# Editing a minibinder against a bacterial anti-sigma factor antagonist

The target was a bacterial anti-sigma factor antagonist.

Target sequence: MEIQEKKINDIVVLRLSGRIDAFTSEKLEEEINSIMNTGQTKFIVNFEDVNYISSSGLRVFLGAYKTLLQNKGVLRFSAMPDPVLKIFALAGFDKIFGIYPTDQKAIEDFEEPAPHRRTG

Starting binder sequence: MESEEEELKRKFEELFRELMEVFARALRKKMKEKGVFSEGERRAEERRARAQLRVRMERLLEDELDELRRERERSQ

The two are predicted to dock like this:
Amino acid sequence: MEIQEKKINDIVVLRLSGRIDAFTSEKLEEEINSIMNTGQTKFIVNFEDVNYISSSGLRVFLGAYKTLLQNKGVLRFSAMPDPVLKIFALAGFDKIFGIYPTDQKAIEDFEEPAPHRRTG
Amino acid sequence: MESEEEELKRKFEELFRELMEVFARALRKKMKEKGVFSEGERRAEERRARAQLRVRMERLLEDELDELRRERERSQ
Repeated sequence: MEIQEKKINDIVVLRLSGRIDAFTSEKLEEEINSIMNTGQTKFIVNFEDVNYISSSGLRVFLGAYKTLLQNKGVLRFSAMPDPVLKIFALAGFDKIFGIYPTDQKAIEDFEEPAPHRRTG
Repeated sequence: MESEEEELKRKFEELFRELMEVFARALRKKMKEKGVFSEGERRAEERRARAQLRVRMERLLEDELDELRRERERSQ
């Protein structure tokens, strides 16, 4: 499994490739935690080249979600293949997370602020 | 050997509990935003969500147990 990181404004985009299983989940968790420890709070995880995720991988993302909630951050997913999306849906992750067809769509939702109704 | 399957089952129960905590929090937040749910309606909705998640998580667990057994047979 490979992890490519880039930053777009204040958003971290992690592009994953390969299988997310018990072994590779440890590396994934370490990378996500390291980035969160630098104060980053907006994440997109691109799944375009991910072909499998185990429960260990689901647990990593649930842990990251819980941490980001405490820090007023957000975790989103993009480009998820159908087999992985079915796994997410079985675990109910589709009700927890925003899942987008592309990185760009996920980025656009960060740029549409909900608090426009009252600023003062 | 059998401890691997027991460990996986235990980790699934932990994941299930964590998921239900997240869902319950989200449900409570939604009720707060929409105003009025009775406690009876809230508990019924939570019980329904728990039952549905349990069935789906059991399916995921069985799939991973099958994969673990296949890998173990190849490793012998």

All structures were computer models, and every effect on binding was predicted from them rather than measured.

## R56H and L60A

The starting design served as the first template, the design against which a candidate was compared. In its second helix, R56 lay against target L90 and hydrogen-bonded to that residue's backbone, close to the like charge of target K95. Binder L60 rested on target I87 and L90.

Replacing them with histidine and alanine was predicted to be severely damaging. The candidate could not be placed reliably on the target, so its contacts were unknown. Both edits shortened side chains covering L90, a plausible cause, although their effects could not be separated.

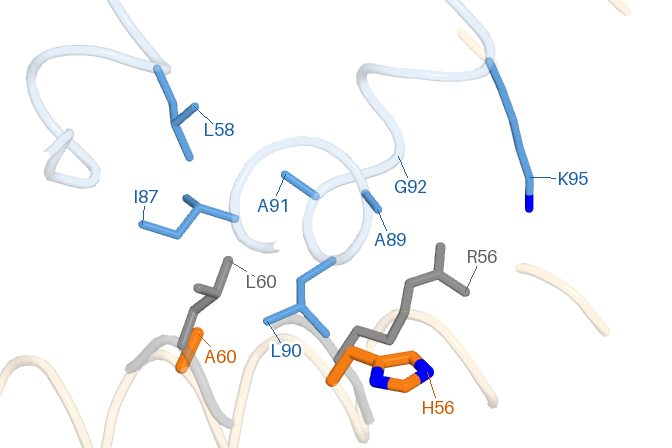
R56H and L60A are laid onto the template's pose near target I87, L90 and K95, with old side chains in gray, new ones in orange and target residues in blue. Dashes in these pictures mark polar contacts in a single prediction; the description keeps to bonds found in a majority of the models.

## E18R

Binder E18, in the first helix, only grazed target R59, L62 and K66. With arginine in its place, the candidate underperformed in silico and was set aside. The new side chain brought a positive charge close to K66, and repulsion from this basic patch was the likely cost.

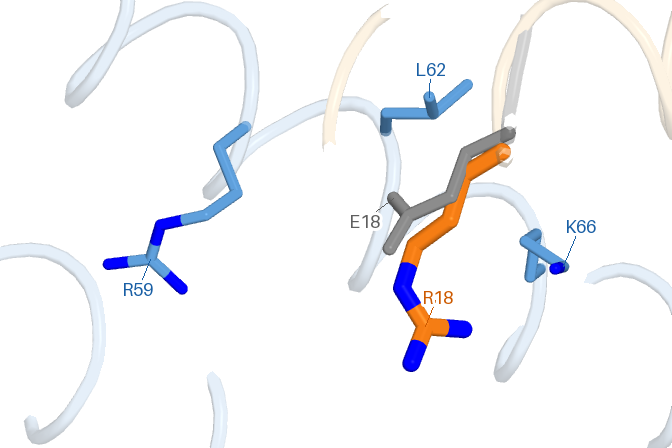
Binder E18R is shown with target R59, L62 and K66.

## L15K and R25H

Both edits fell in the first helix, where L15 nestled against target L58 and R59, and R25 had no lasting contact with the target.

The pair underperformed by a wide margin in silico and was dropped. K15 merely brushed R59, H25 stayed clear of the target, and the binder shifted position. Salt bridges formed from binder K11 to target E26 and from binder E18 to target K66. However, binder F12 left target S55, and binder L19 exchanged target A91 and F93 for R59. A lysine in a nonpolar contact beside an arginine seemed the likelier culprit, though it was not tested alone.

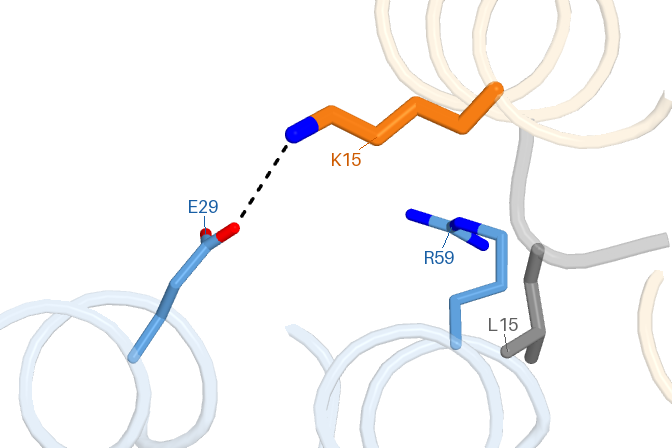
L15K is shown near target E29 and R59, with the old binder laid onto the new pose.

## K11N

K11, in the binder's first helix, made no consistent contact with the target. The edit to asparagine was predicted to be advantageous, and this candidate became the template.

N11 hydrogen-bonded to target S55 and R59. Its short, neutral amide can both donate and accept hydrogen bonds, which probably suited a serine and an arginine better than a long, positively charged lysine did.

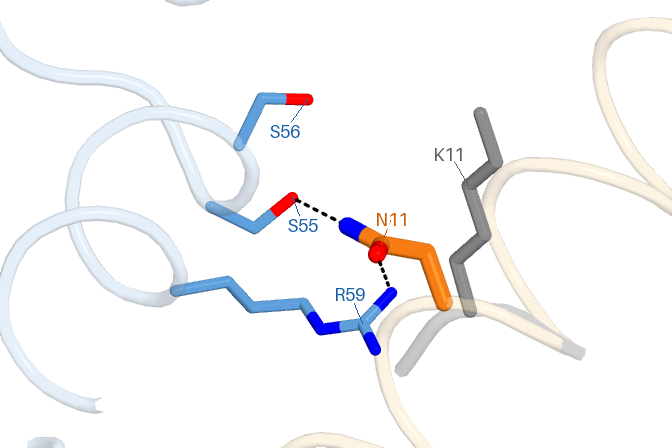
Binder K11N is shown with target S55, S56 and R59.

## E18K

In the new template, binder E18 formed a salt bridge with target R59. Substituting lysine was predicted to be damaging, and the glutamate stayed.

K18 placed a like charge beside R59, and binder N11 lost its hydrogen bond to target S55, although binder E67 gained contact with target Y52. Together with E18R, this suggested that the target's basic patch disfavored a positive charge here.

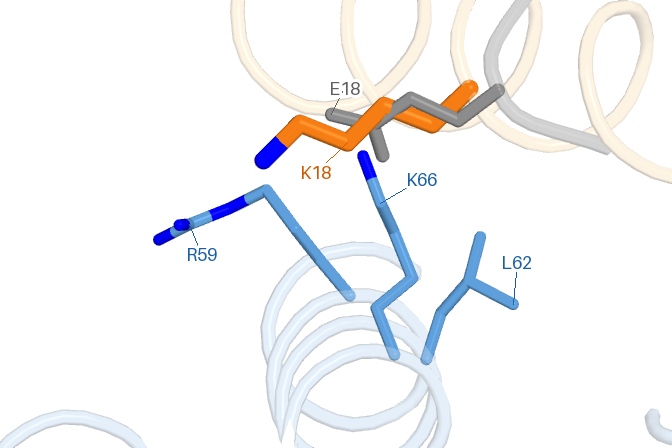
The E18K edit appears beside target R59, L62 and K66.

## E14F and F23E

In the first helix, E14 lay along target R59 and formed a salt bridge with it, while F23 covered target G92 and I96. The candidate carrying both edits underperformed the template in silico and was not kept.

F14 still touched R59 but could not pair with its charge, and E23 had no stable target contact. Binder E18 also lost its bridge to R59 while settling against target L62, and binder L53 left target A91. The lost charge pairing, the lost aromatic cover, or both could have been responsible.

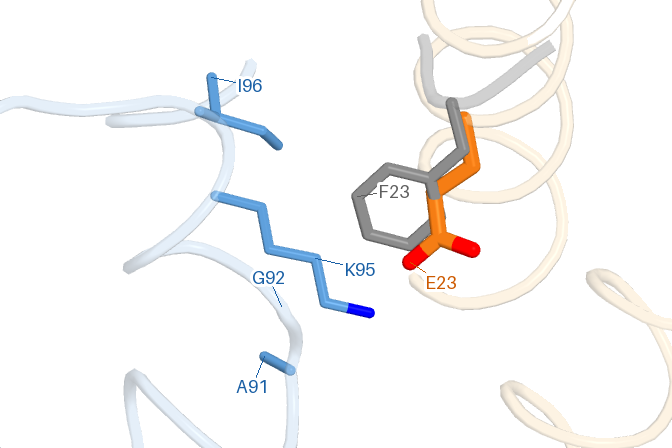
Binder F23E is shown with target A91, G92, K95 and I96.

## E71R

E71, late in the binder's second helix, made only glancing contact with target R19. Reversing its charge was predicted to be tolerated, with no clear gain, so the template stood.

R71 formed a salt bridge with target D21 but also approached the positive R19, and binder E67 came to rest on target Y52. Attraction and repulsion may have roughly cancelled at this edge of the interface.

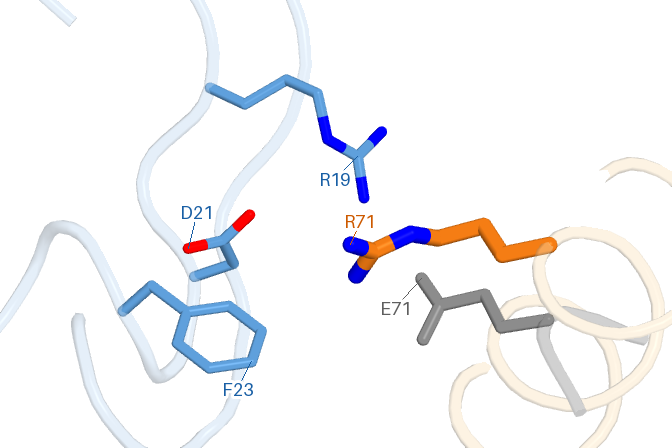
Binder E71R is shown with target R19, D21 and F23.

## F12Y and F23S

This candidate changed two phenylalanines in the first helix: F12, which lay on target S55, and F23, over target G92 and I96. In silico it underperformed, and neither edit was carried forward.

Y12 preserved the contact with S55, whereas the small, polar S23 no longer engaged the target. Position 23 was therefore the more obvious suspect, as both candidates that removed its ring had fared worse, but each also carried another edit.

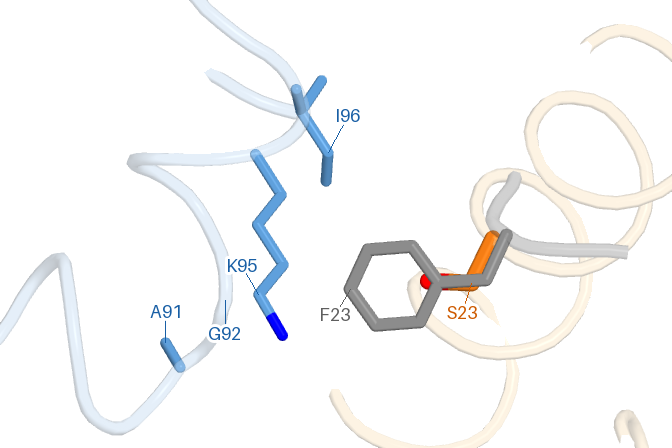
The binder's F23S edit appears near target A91, G92, K95 and I96.

## E14Q and E18Y

Binder E14 and E18, one helical turn apart, each formed a salt bridge with target R59. The predicted damage from replacing them with glutamine and tyrosine was large, and the pair was discarded.

No dependable model of the complex emerged. Removing both negative charges opposite R59 was a reasonable explanation, although the bulk of the tyrosine might also have contributed.

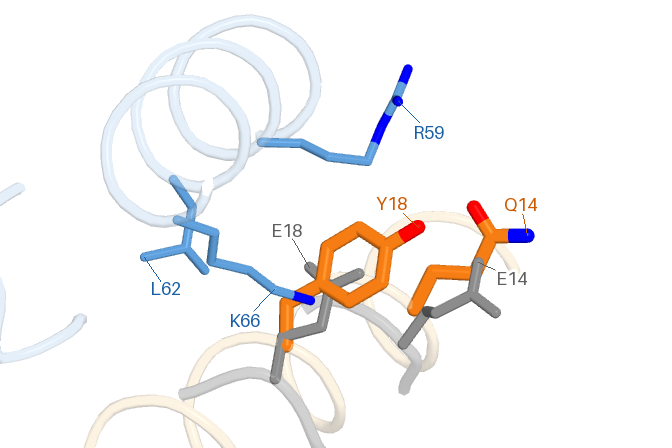
Binder E14Q and E18Y are shown with target R59, L62 and K66.

## F12L and L53F

F12 in the binder's first helix contacted target S55, and L53 in the second contacted target A91. Exchanging their residue types gave a candidate that greatly underperformed in silico, so both edits were dropped.

L12 still reached S55. F53 lay on target G92 instead of A91, and binder F23 lost its own contact with G92. The new ring may have crowded its neighbor, but a cost from the smaller residue at position 12 could not be excluded.

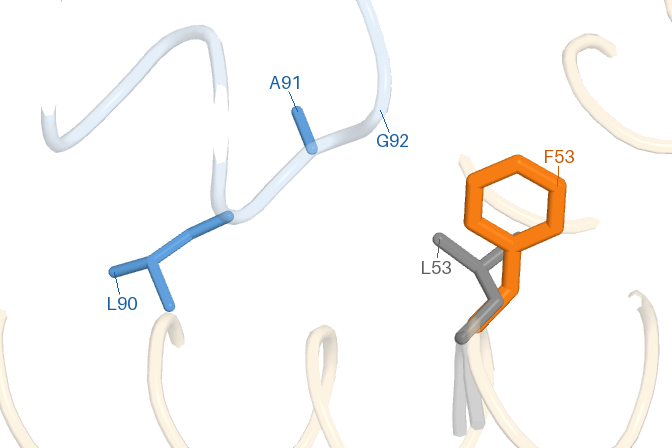
Binder L53F is shown with target L90, A91 and G92.

## E64Y

From the second helix, E64 sat against target S54 and hydrogen-bonded to both the side chain and backbone of target S55. Tyrosine here was predicted to be highly damaging and was rejected.

The candidate had no trustworthy modelled position on the target. S55 lies at the start of a helix, where exposed backbone NH groups often welcome a carboxylate. A bulky, neutral ring probably could not reproduce that arrangement.

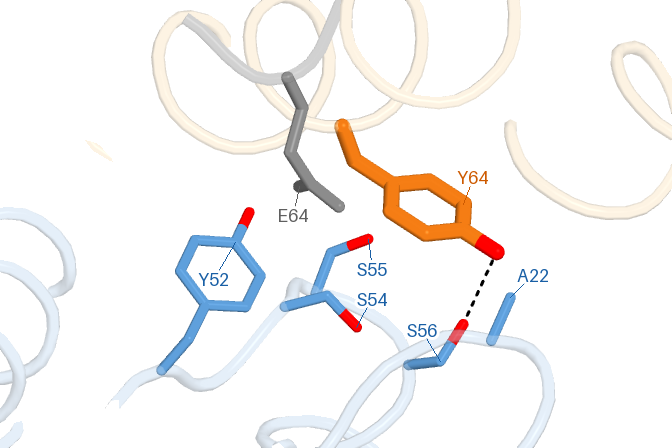
Binder E64Y is shown with target Y52, S54, S55 and S56.

## R25L

Binder R25, in the first helix, did not regularly touch the target. With leucine there, the candidate performed about as well as the template in silico and did not replace it.

L25 likewise stayed off the target, which probably explained the tolerance. Elsewhere, binder R59 met target L90 and binder E67 met target Y52, while binder M57 left target A91.

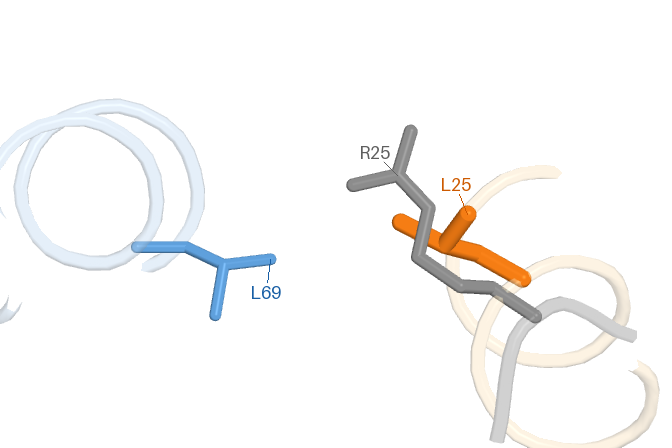
Binder R25L is shown near target L69.

## V22Q

V22, in the binder's first helix, fitted against target Y65 and I96. Glutamine underperformed it heavily in silico, and the valine was retained.

Q22 only skimmed target L62, Y65, K66 and I96. A flexible side chain with a polar tip was apparently a poor substitute for a compact hydrophobic one on this largely nonpolar surface.

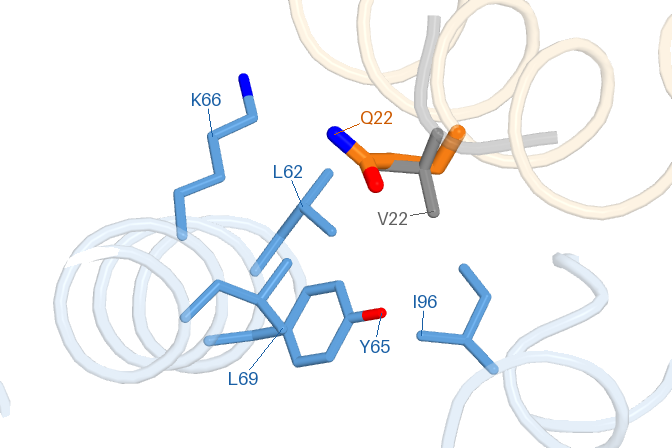
Binder V22Q is shown among target L62, Y65, K66, L69 and I96.

## L19I

Binder L19 reached from the first helix to target L62, A91 and F93. Its isomer, isoleucine, was predicted to be tolerated, leaving the template unchanged.

I19 kept A91 and F93 but not L62, and binder F23 lost contact with target G92 and I96. Preserved size and hydrophobicity may have sufficed. The contacts did not explain why these losses cost so little, which cautioned against treating the F23 contacts as indispensable.

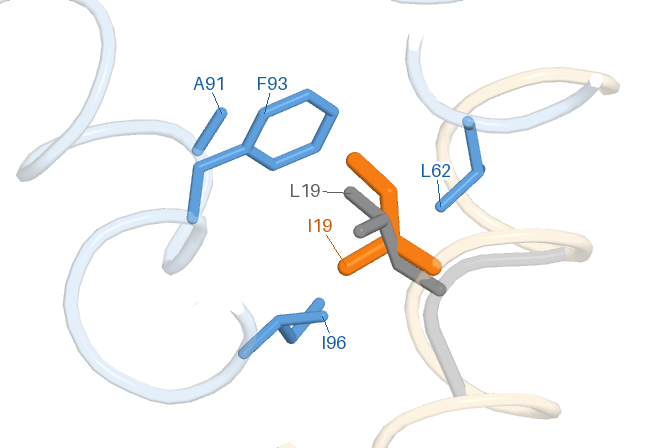
Binder L19I is shown with target L62, A91, F93 and I96.

## R56A

R56, in the binder's second helix, lay against target L90 with its charge near target K95. Trimming it to alanine was predicted to be severely damaging, so the arginine remained.

A56 made only faint contact with target I87. Binder L19 and M57 both lost target A91, while binder E18 gained target L62. The long side chain's cover of L90 seemed to matter more than any repulsion from K95, a reading consistent with the earlier candidate containing R56H.

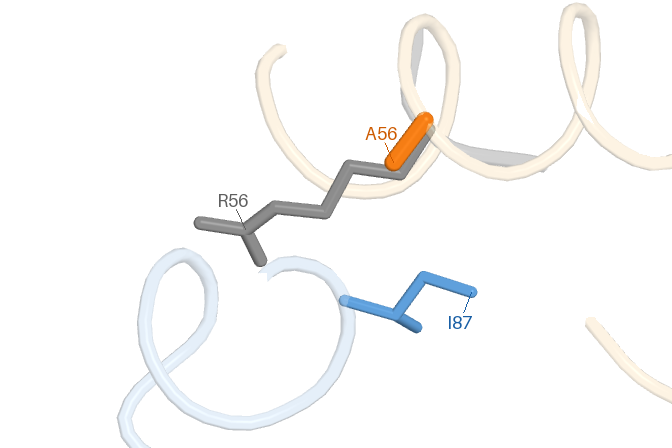
R56A is shown near target I87, with the old binder laid onto the new pose.

## D63L

D63, in the binder's second helix, had no persistent target contact. Leucine made no appreciable difference in silico and was not adopted.

L63 just brushed target L90, probably burying too little surface to help. Binder E67 gained target Y52, binder L53 lost target A91, and binder E71 approached the like charge of target D21.

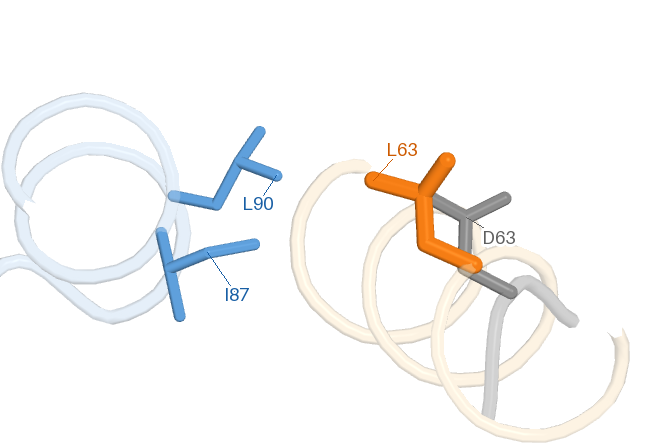
Binder D63L is shown with target I87 and L90.

## A26L and E71Q

A26, in the binder's first helix, had no steady partner on the target, and E71, in the second, only grazed target R19. Together the edits outperformed the template in silico, and both were kept.

L26 lightly touched target Y65 and K95, Q71 still grazed R19, and binder E67 settled on target Y52. The leucine may have extended the nonpolar interface, and the glutamine may have eased repulsion near target D21, but neither was tested alone. The Y52 contact was an insufficient explanation, since it had also appeared in candidates that were no better.

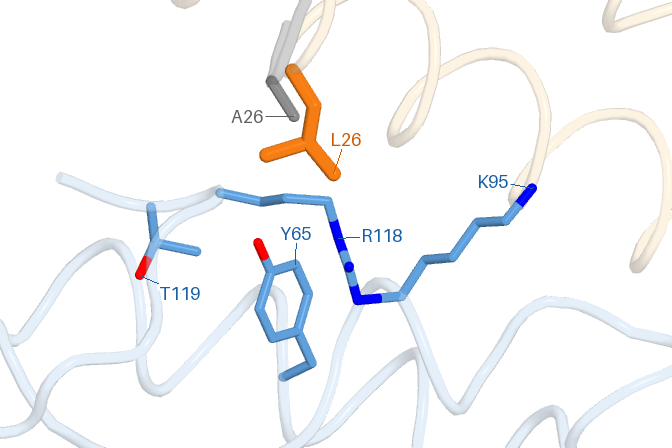
Binder A26L is shown with target Y65, K95, R118 and T119.

## The resulting design

The best design carried K11N, A26L and E71Q. It far outperformed the starting design in silico, and its interface was modelled with confidence.

Final binder sequence: MESEEEELKRNFEELFRELMEVFARLLRKKMKEKGVFSEGERRAEERRARAQLRVRMERLLEDELDELRRQRERSQ

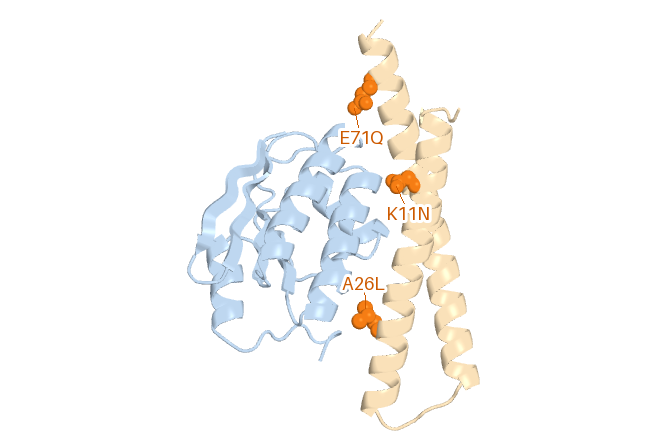
The whole final complex is shown with the target in pale blue, the binder in pale orange and the side chains that differ from the start as orange spheres.

## What the target wants from a binder

The predictions favored hydrophobic cover of target L58, L62, Y65, I87, L90, A91, F93 and I96. Binder L15, L19, V22, F23, L53, M57 and L60 supplied it, with the long side chain of R56 lying over L90. Single edits supported a compact nonpolar residue at position 22, a long one at 56, and either leucine or isoleucine at 19. The evidence for L15, F23, L53, L60 and for F12, which covered target S55, came from paired edits, and M57 was never varied.

Around target S55 and R59, the models favored complementary polar groups: asparagine at binder position 11, glutamate at 64, and acidic residues at 14 and 18. In the final model, N11 also hydrogen-bonded to target S56, and binder E21 and E67 formed salt bridges with target K66 and R19, respectively. Binder positions 25, 63 and 71 were permissive, and leucine at 26 with glutamine at 71 was favored as a pair.

The predictions argued against positive charge at binder position 18, glutamine at 22, alanine at 56 and tyrosine at 64. Less certainly, they disfavored lysine at 15, polar residues at 23, a bulky ring at 53 and the loss of both acids facing target R59.